The target was a KTSC domain-containing protein from Pseudomonadota, possibly one domain of a longer chain. Its site was a mostly helical surface of hydrophobic and charged side chains, and the binder was an antibody Fv.

Target sequence: MDRQSVVSSNLAEVGYDPNLETLEVQFKSGGIYQYFNVPAFMYERLMSADSLGRFFNTEIKGHYPEAKV

Starting design: VH: EVQLVESGGGLVKPGGSLKLSCAASGFTVNTAWMSWVRQTPEKRLEWVAMILSILGFTYYPDSVKGRFTISRDNAKNTLYLQMSSLRSEDTAMYYCARQNNKYFFEYWGQGTLVTVSS VL: DIQMTQSPASQSASLGESVTITCLASQTDEKYFAWYQQKPGKSPQLLIYAASNLMDGVPSRFSGSGSGTKFSFKISSLQAEDFVSYYCQQSVGWRLTFGGGTKLEIK

Predicted starting complex, target first:
């Protein structure tokens, strides 16, 4: 999945496929994870958040099915 | 300075159609989440349409879904609300509003009045 | 359907008094809760965002609080210009809902 670099202490890159409703995150620790059933409005909230890392940890992590890539 | 100016309101018969416009200045409409919010004669505020900035996805409450369409023209820096199958309960002052990604309406236009009456 | 109950619908008070307006909301995070003021003949204006944060230029006599399903808005030491209408607003997912409003009237 195509990803873009982000400004975050924890996240390195973020990608989103609106047809699959799948968020893909590369962490600065090196892991790549996919999060499923993430609606488009949640992706836009993440990408516009004051802290992407905090938003991710509070609103996405643990709220959507995930798989390590 | 952010400004929003609505137009296109008026009197329309039930079952009719009307297209509202919102001319924006001080920002580009596709860089912000934009909404239409109406205020009924009873002074109730109702959100009726939203368009996302990045992906342009649109959302509607059940009360207007299938009858109202929000759109934007980035070249004209203008937001639209196409209304069809209008009912008397659609009578309201219609506001164009700019919001942040947390759905707070920071900027509002002055409103345009829509009256649906026989 | 998202339901929200704002109370009271109207409230009379005197200058210098304090008033509290309450919204019983759906299960929402305080991050997605806001309060608006509307003067007669004007569009609403955002006063408080994320339940408790004052917008720039809002006097400190205004405050908000709450979490979960109960949110409160307080005006301390009422001034003449405060006797207008107030609305709460929540977001649950992409759905936005306003309270029914509170009209504040001078005694």
């Amino acid at each position: 999945m195509d990803r873009q670099s982000v400004v975050s202490s924890n996240l390195a890159e973020v990608g989103y496929d609106p047809n699959l409703e799948t968020l893909e995150v590369q962490f600065k620790s090196g892991g790549i994870y996919q999060y499923f059933n993430v609606p488009a409005f949640m992706y836009e909230r993440l990408m516009s958040a004051d802290s992407l890392g905090r938003f991710f940890n509070t609103e996405i992590k643990g709220h959507y099915p995930e798989a390590k890539v | 300075e952010v400004q929003l100016v609505e137009s296109g309101g008026g009197l329309v018969k039930p079952g009719g159609s009307l297209k509202l416009s919102c001319a924006a200045s001080g920002f580009t409409v596709n860089t912000a989440w934009m909404s239409w919010v109406r205020q009924t004669p009873e002074k109730r505020l109702e959100w009726v349409a939203m368009i996302l900035s990045i992906l342009g996805f649109t959302y509607y409450p059940d009360s207007v879904k299938g009858r109202f369409t929000i759109s934007r023209d980035n070249a004209k820096n203008t937001l639209y609300l196409q209304m069809s199958s209008l009912r008397s309960e659609d009578t309201a002052m219609y506001y164009c509003a700019r919001q942040n990604n947390k759905y707070f309406f920071e900027y509002w236009g002055q409103g345009t009045l829509v009256t649906v009456s026989s | 359907d998202i339901q929200m109950t704002q109370s009271p619908a109207s409230q009379s008070a005197s200058l210098g008094e304090s008033v509290t307006i309450t919204c019983l909301a759906s299960q929402t995070d305080e991050k997605y809760f806001a309060w608006y003021q509307q003067k007669p003949g004007k569009s609403p204006q955002l006063l408080i965002y994320a339940a408790s944060n004052l917008m720039d230029g809002v006097p400190s006599r205004f405050s908000g609080s709450g979490s979960g399903t109960k949110f409160s808005f307080k005006i301390s030491s009422l001034q003449a210009e405060d006797f207008v209408s107030y609305y709460c607003q929540q977001s649950v997912g992409w759905r936005l809902t306003f309270g029914g409003g509170t009209k504040l009237e001078i005694k």

All structures and binding outcomes here were computed, not measured. Numbering is sequential along each chain. Binder residues are marked HC (heavy chain) or LC (light chain), and unmarked residues belong to the target.

In the starting model, CDR-H2 covered Ala40 and Phe41 and hydrogen-bonded to Glu44, CDR-H3 met Arg45, and CDR-L1 reached Glu59. Each variant was made from the best design so far, called the template.

The first variant combined HC L52G, N101P and Y103F. HC Leu52 had rested on Ala40, Phe41 and Glu44, HC Asn101 had hydrogen-bonded to Arg45 and touched Ser48, and HC Tyr103 had lain against Arg45. The set was predicted to weaken binding. No reliable pose emerged, though lost leucine packing or a proline-constrained loop could have been responsible.

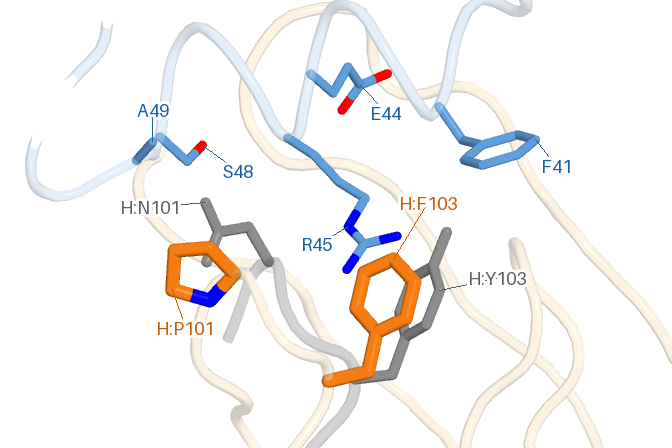
HC N101P and Y103F are shown near Phe41, Arg45 and Ser48, with old side chains gray, new ones orange and target residues blue. Here and below, any dashes link polar atoms that lie close in one sampled model; some don't hold up in repeat predictions, and the text doesn't count them.

LC K31R replaced the lysine that formed a salt bridge with Glu59. Predicted binding deteriorated versus the template, and the binder could not be placed with confidence. Since the charge was kept, lysine's size or geometry may have mattered.

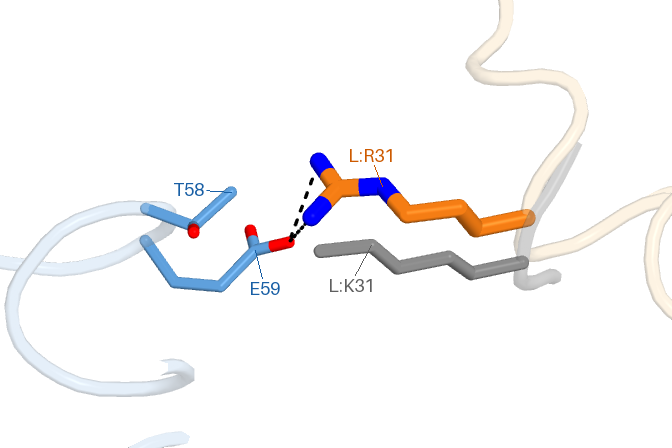
LC K31R is shown beside Thr58 and Glu59.

HC T31S and N101Y came with LC W94Y. HC Thr31 had no stable contact, HC Asn101 had engaged Arg45 and Ser48, and LC Trp94 had touched Phe41. Computed binding was about the same, so the template stayed. LC Tyr94 still met Phe41, but neither new HC residue held a contact. The LC Gly93 backbone gained a hydrogen bond to Arg45 while LC Tyr32 lost its packing there, so gains and losses may have cancelled.

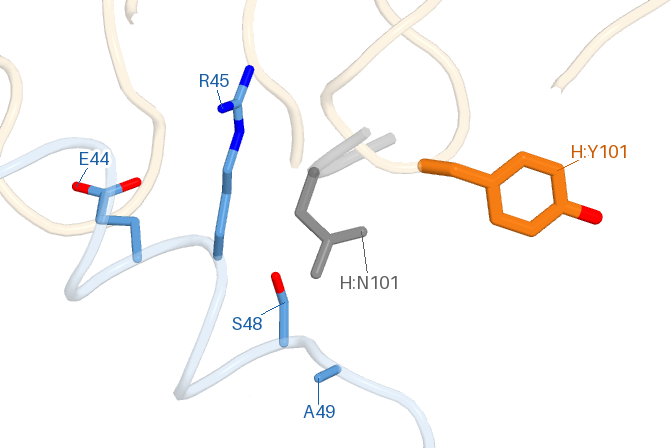
HC N101Y is shown with Glu44, Arg45, Ser48 and Ala49.

HC W33Y, L52I and Y103P altered the middle of the interface. HC Trp33 had hydrogen-bonded to Glu44 and lain across it and Arg45, alongside HC Leu52 on Ala40, Phe41 and Glu44 and HC Tyr103 on Arg45. These replacements weakened predicted binding. The pose was uncertain, and no single change could be blamed.

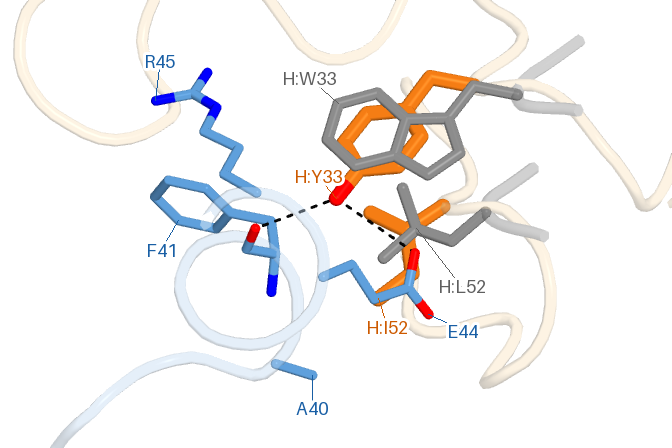
HC W33Y and L52I are shown with Ala40, Phe41, Glu44 and Arg45.

HC Y103H and LC S91R changed a tyrosine that pressed against Arg45 and a serine that only grazed it. Modelled binding fell below the template's, with no dependable pose. An arginine so near Arg45 may have been repelled, and histidine offered less packing surface.

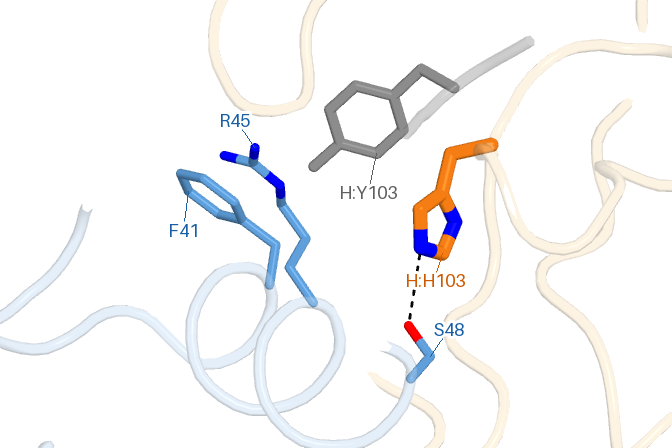
HC Y103H is shown near Phe41, Arg45 and Ser48.

HC L52I was then made alone, at the leucine contacting Ala40, Phe41 and Glu44. The calculation gave weaker binding and left the pose unresolved. Isoleucine matches leucine in size but branches closer to the backbone, which suggested that shape mattered here as well as hydrophobicity.

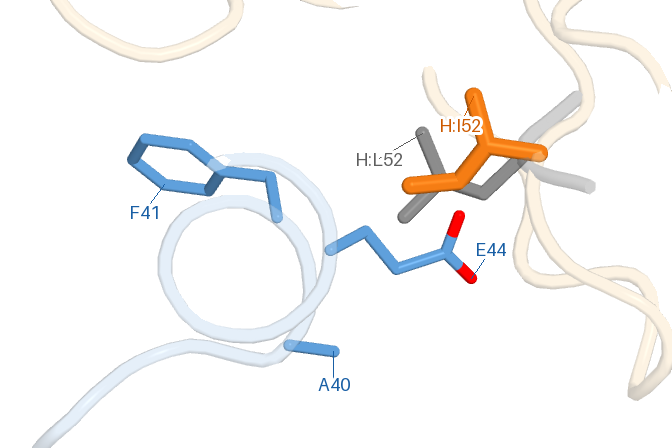
HC L52I is overlaid on the template's pose beside Ala40, Phe41 and Glu44.

The next variant carried HC L55M, Y59H and N101Y. HC Leu55 had touched Tyr16 and Ala40 while its backbone bonded to Glu44, HC Tyr59 had met Phe41, and HC Asn101 had held Arg45. Together the replacements were expected to weaken binding. No trustworthy contacts could be read, but a more flexible methionine and a more polar histidine may have loosened the hydrophobic packing.

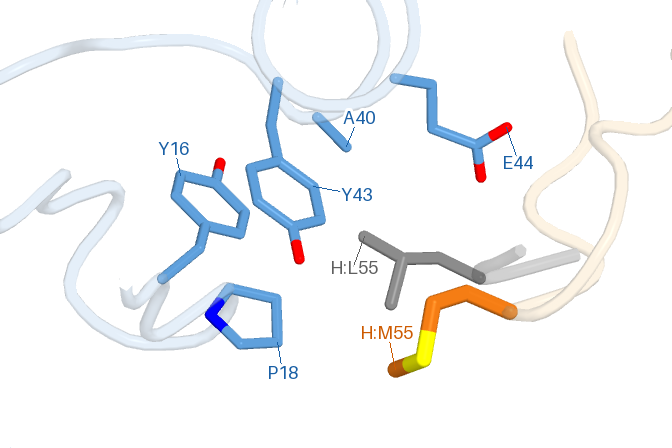
HC L55M is overlaid on the template's pose near Tyr16, Pro18, Ala40 and Tyr43.

HC W33N replaced only the tryptophan lying over Glu44 and Arg45. Predicted binding declined relative to the template, and no clear pose remained. Asparagine can form hydrogen bonds, but it probably could not stand in for a broad aromatic face.

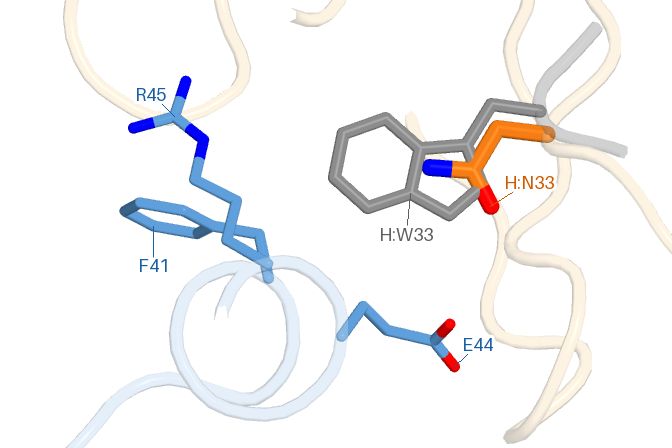
HC W33N is shown with Phe41, Glu44 and Arg45.

HC I54V and L55I were joined by LC Y32W. Both HC residues had bonded to Glu44 through their backbones, while LC Tyr32 had touched Arg45 and hydrogen-bonded to Glu59. Weaker binding was computed, without a convincing pose. Losing the tyrosine hydroxyl and reshaping the CDR-H2 tip were both plausible causes.

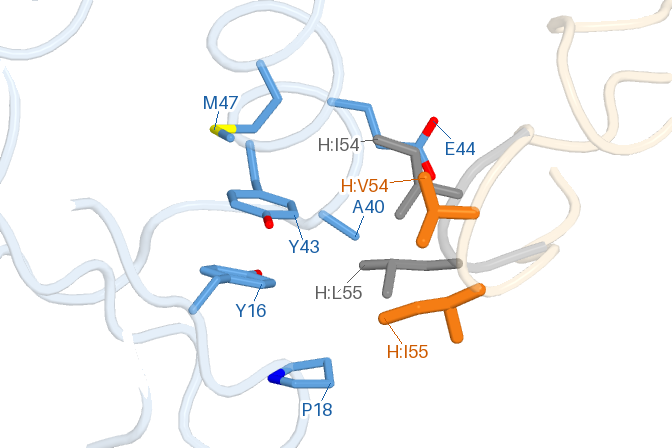
HC I54V and L55I are overlaid on the template's pose near Tyr16, Ala40, Glu44 and Met47.

HC I54V and Y59F trimmed a methyl group from the isoleucine on Glu44 and a hydroxyl from the tyrosine on Phe41. The pair was predicted to weaken binding. The model was too uncertain to show which deletion mattered, or why.

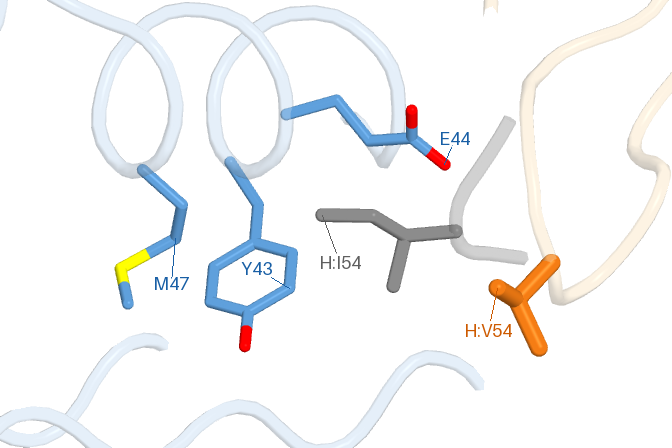
HC I54V is overlaid on the template's pose beside Tyr43, Glu44 and Met47.

HC W33F and Y103F put phenylalanine in place of both the tryptophan on Glu44 and Arg45 and the tyrosine on Arg45. Predicted binding improved greatly, and this variant became the template. HC Phe33 kept both packing partners without the hydrogen bond, HC Phe103 reached Phe41 as well as Arg45, and HC Ile54 gained Met47. HC Ser53 lost its side-chain bond to Glu44, and LC Asp29 no longer sat near the like-charged Glu59. The smaller, nonpolar rings may have seated the binder better, though neither replacement was tested alone.

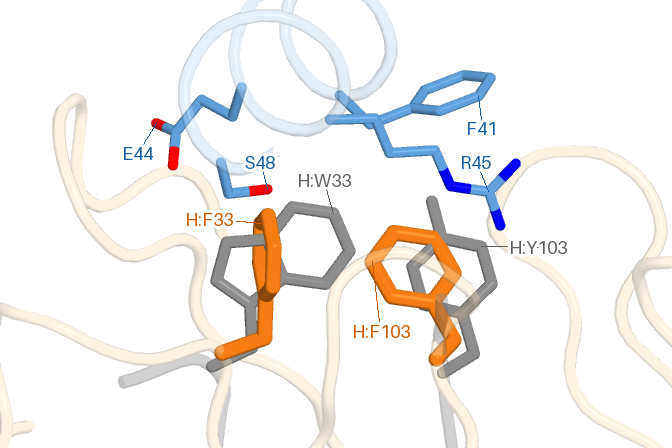
HC W33F and Y103F are shown with Phe41, Glu44, Arg45 and Ser48.

HC F33Y added a hydroxyl to the ring now resting on Glu44 and Arg45. Computed binding was far weaker, and no credible pose was found. The ring's tip probably had no room for a hydroxyl, or no partner to repay the cost of burying it.

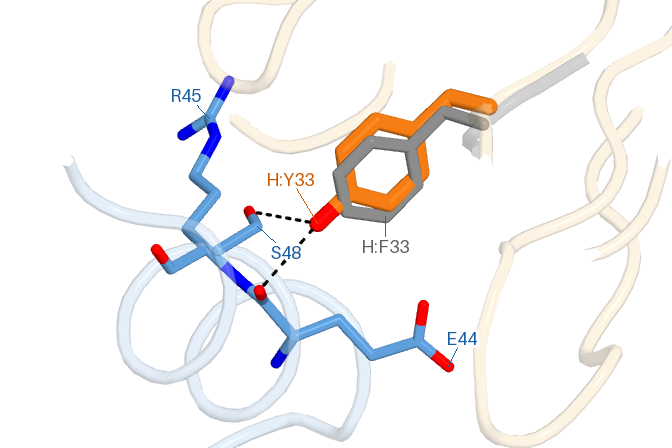
HC F33Y is shown beside Glu44, Arg45 and Ser48.

LC V92L lengthened a CDR-L3 residue that had no consistent target contact. It improved predicted binding and was carried forward. The backbones of LC Leu92 and LC Ser91 now hydrogen-bonded to Arg45, HC Phe33 reached Ser48, and LC Tyr32 leaned on Glu59, although HC Asn101 lost a hydrogen bond to Ser48. The leucine probably acted indirectly, by adjusting how its loop faced Arg45.

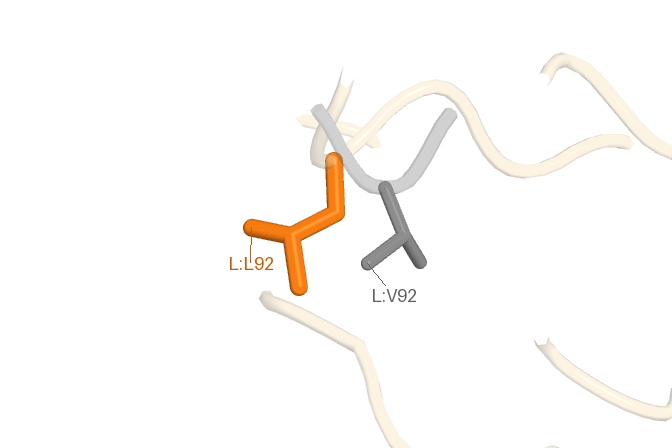
LC V92L is shown with no target residue near enough to draw.

HC Y59W and LC W94Y changed a tyrosine that by now only brushed Ala40 and Phe41 and a tryptophan that lay on Phe41. Modelled binding deteriorated sharply versus the template. HC Trp59 packed against Ala40 and Phe41, and LC Tyr94 kept Phe41, but packing was lost between HC Phe33 and Ser48 and between HC Asn101 and Arg45. Extra bulk at HC position 59 may have shifted the binder, though the two replacements were not separated.

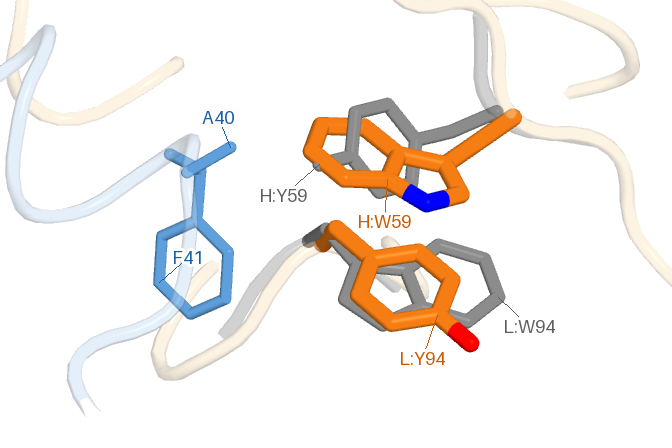
HC Y59W and LC W94Y are shown with Ala40 and Phe41.

LC G93T replaced a glycine whose backbone hydrogen-bonded to Arg45 in this template. Computed binding was essentially unaltered, and the variant was set aside. The threonine gave up that bond and packed against Phe41, apparently an even trade.

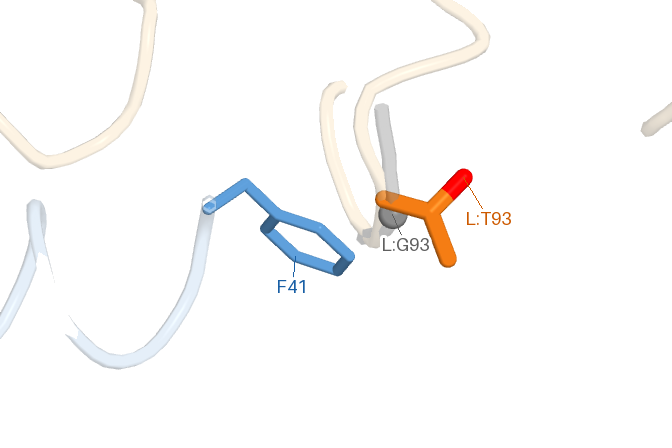
LC G93T is shown beside Phe41.

HC N101Y and K102L were then combined with LC G93T. HC Asn101 had bonded to Arg45 and touched Ser48, HC Lys102 had skimmed Arg45 and Phe55, and LC Gly93 had bonded to Arg45. The combination was predicted to improve binding and became the template. HC Tyr101 kept a backbone bond to Arg45 and spread over Arg45, Ser48, Ala49 and Phe55. HC Leu102 only grazed Arg45, and LC Thr93 met Phe41. Since LC G93T alone had been neutral, the wider tyrosine contact or the removal of a positive charge near Arg45 probably helped. HC N101Y had appeared earlier in variants that gained nothing, so any benefit likely depended on its surroundings.

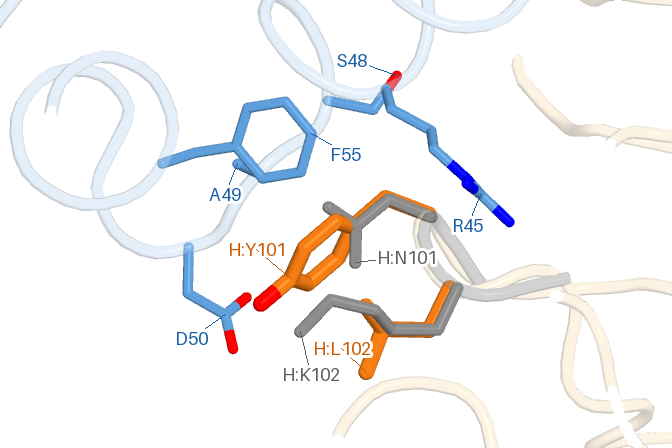
HC N101Y and K102L are shown with Arg45, Ser48, Ala49 and Phe55.

HC L52E, I54P and Y101I replaced the leucine on Ala40, Phe41 and Glu44, the isoleucine on Glu44 and Met47, and the tyrosine reaching from Arg45 to Phe55. Predicted binding dropped far below the template's, with no settled pose. Glutamate could have repelled Glu44, proline lacks a backbone NH to donate to it, and isoleucine has less reach than tyrosine.

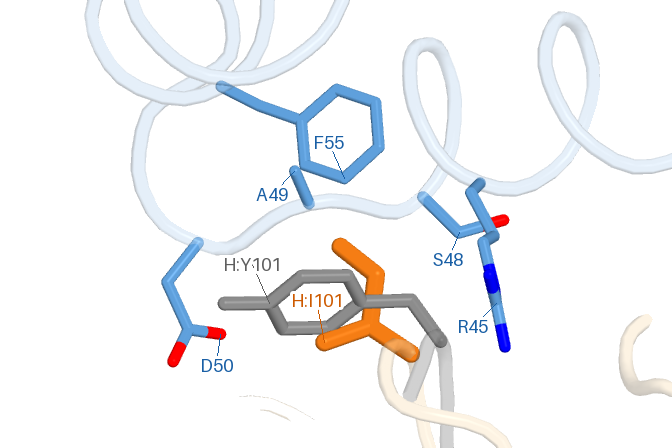
HC Y101I is overlaid on the template's pose near Arg45, Ser48, Ala49 and Phe55.

HC L52F put a ring in place of the same leucine against Ala40, Phe41 and Glu44. The computed result was weaker binding. Phenylalanine touched the same residues, so the contacts did not explain the loss, although a bulkier, flatter side chain may have fitted less well.

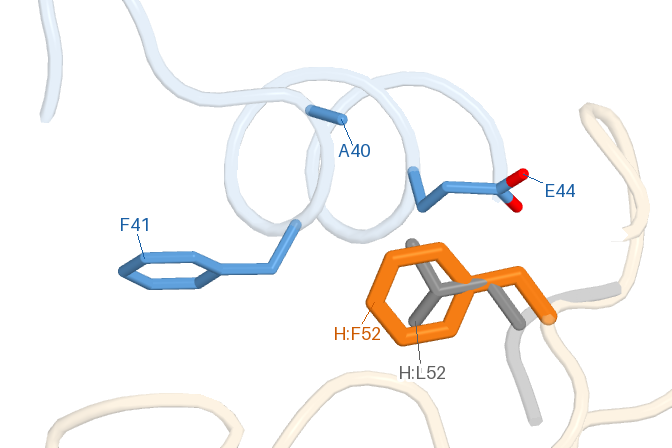
HC L52F is shown with Ala40, Phe41 and Glu44.

The best design overall carried HC W33F, N101Y, K102L and Y103F with LC V92L and G93T. It was predicted to bind far better than the starting design, and its interface was modelled with confidence.

Final design: VH: EVQLVESGGGLVKPGGSLKLSCAASGFTVNTAFMSWVRQTPEKRLEWVAMILSILGFTYYPDSVKGRFTISRDNAKNTLYLQMSSLRSEDTAMYYCARQNYLFFFEYWGQGTLVTVSS VL: DIQMTQSPASQSASLGESVTITCLASQTDEKYFAWYQQKPGKSPQLLIYAASNLMDGVPSRFSGSGSGTKFSFKISSLQAEDFVSYYCQQSLTWRLTFGGGTKLEIK

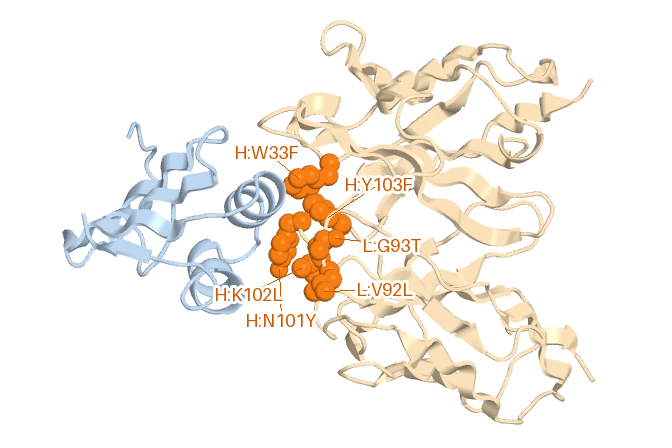
The whole final complex is shown with the target pale blue, the binder pale orange and side chains that differ from the start as orange spheres.

The predictions favored a binder that met Glu44 and Arg45 with backbone hydrogen bonds and surrounded them with well-fitted, largely nonpolar side chains. The backbone of HC positions 53 to 55 held Glu44, while those of HC Tyr101, LC Ser91 and LC Leu92 held Arg45. Around these bonds, the models preferred phenylalanine at HC positions 33 and 103 as a pair, and leucine at HC position 52 and LC position 92. HC Tyr101, accompanied by HC Leu102 and LC Thr93, extended the interface to Ala49 and Phe55. Elsewhere, HC Leu55 and HC Phe57 covered the patch around Ala40, LC Trp94 lay on Phe41, and LC Lys31 and LC Tyr32 gave Glu59 a salt bridge and a hydrogen bond.

The predictions argued most directly against tyrosine or asparagine at HC position 33, isoleucine or phenylalanine at HC position 52, and arginine at LC position 31. Combined variants cast less certain doubt on prolines in the contact loops, like charges beside Glu44 or Arg45, and HC Y59W paired with LC W94Y. Even conservative replacements often lowered predicted binding, so this site appeared to reward exact shape as well as suitable chemistry.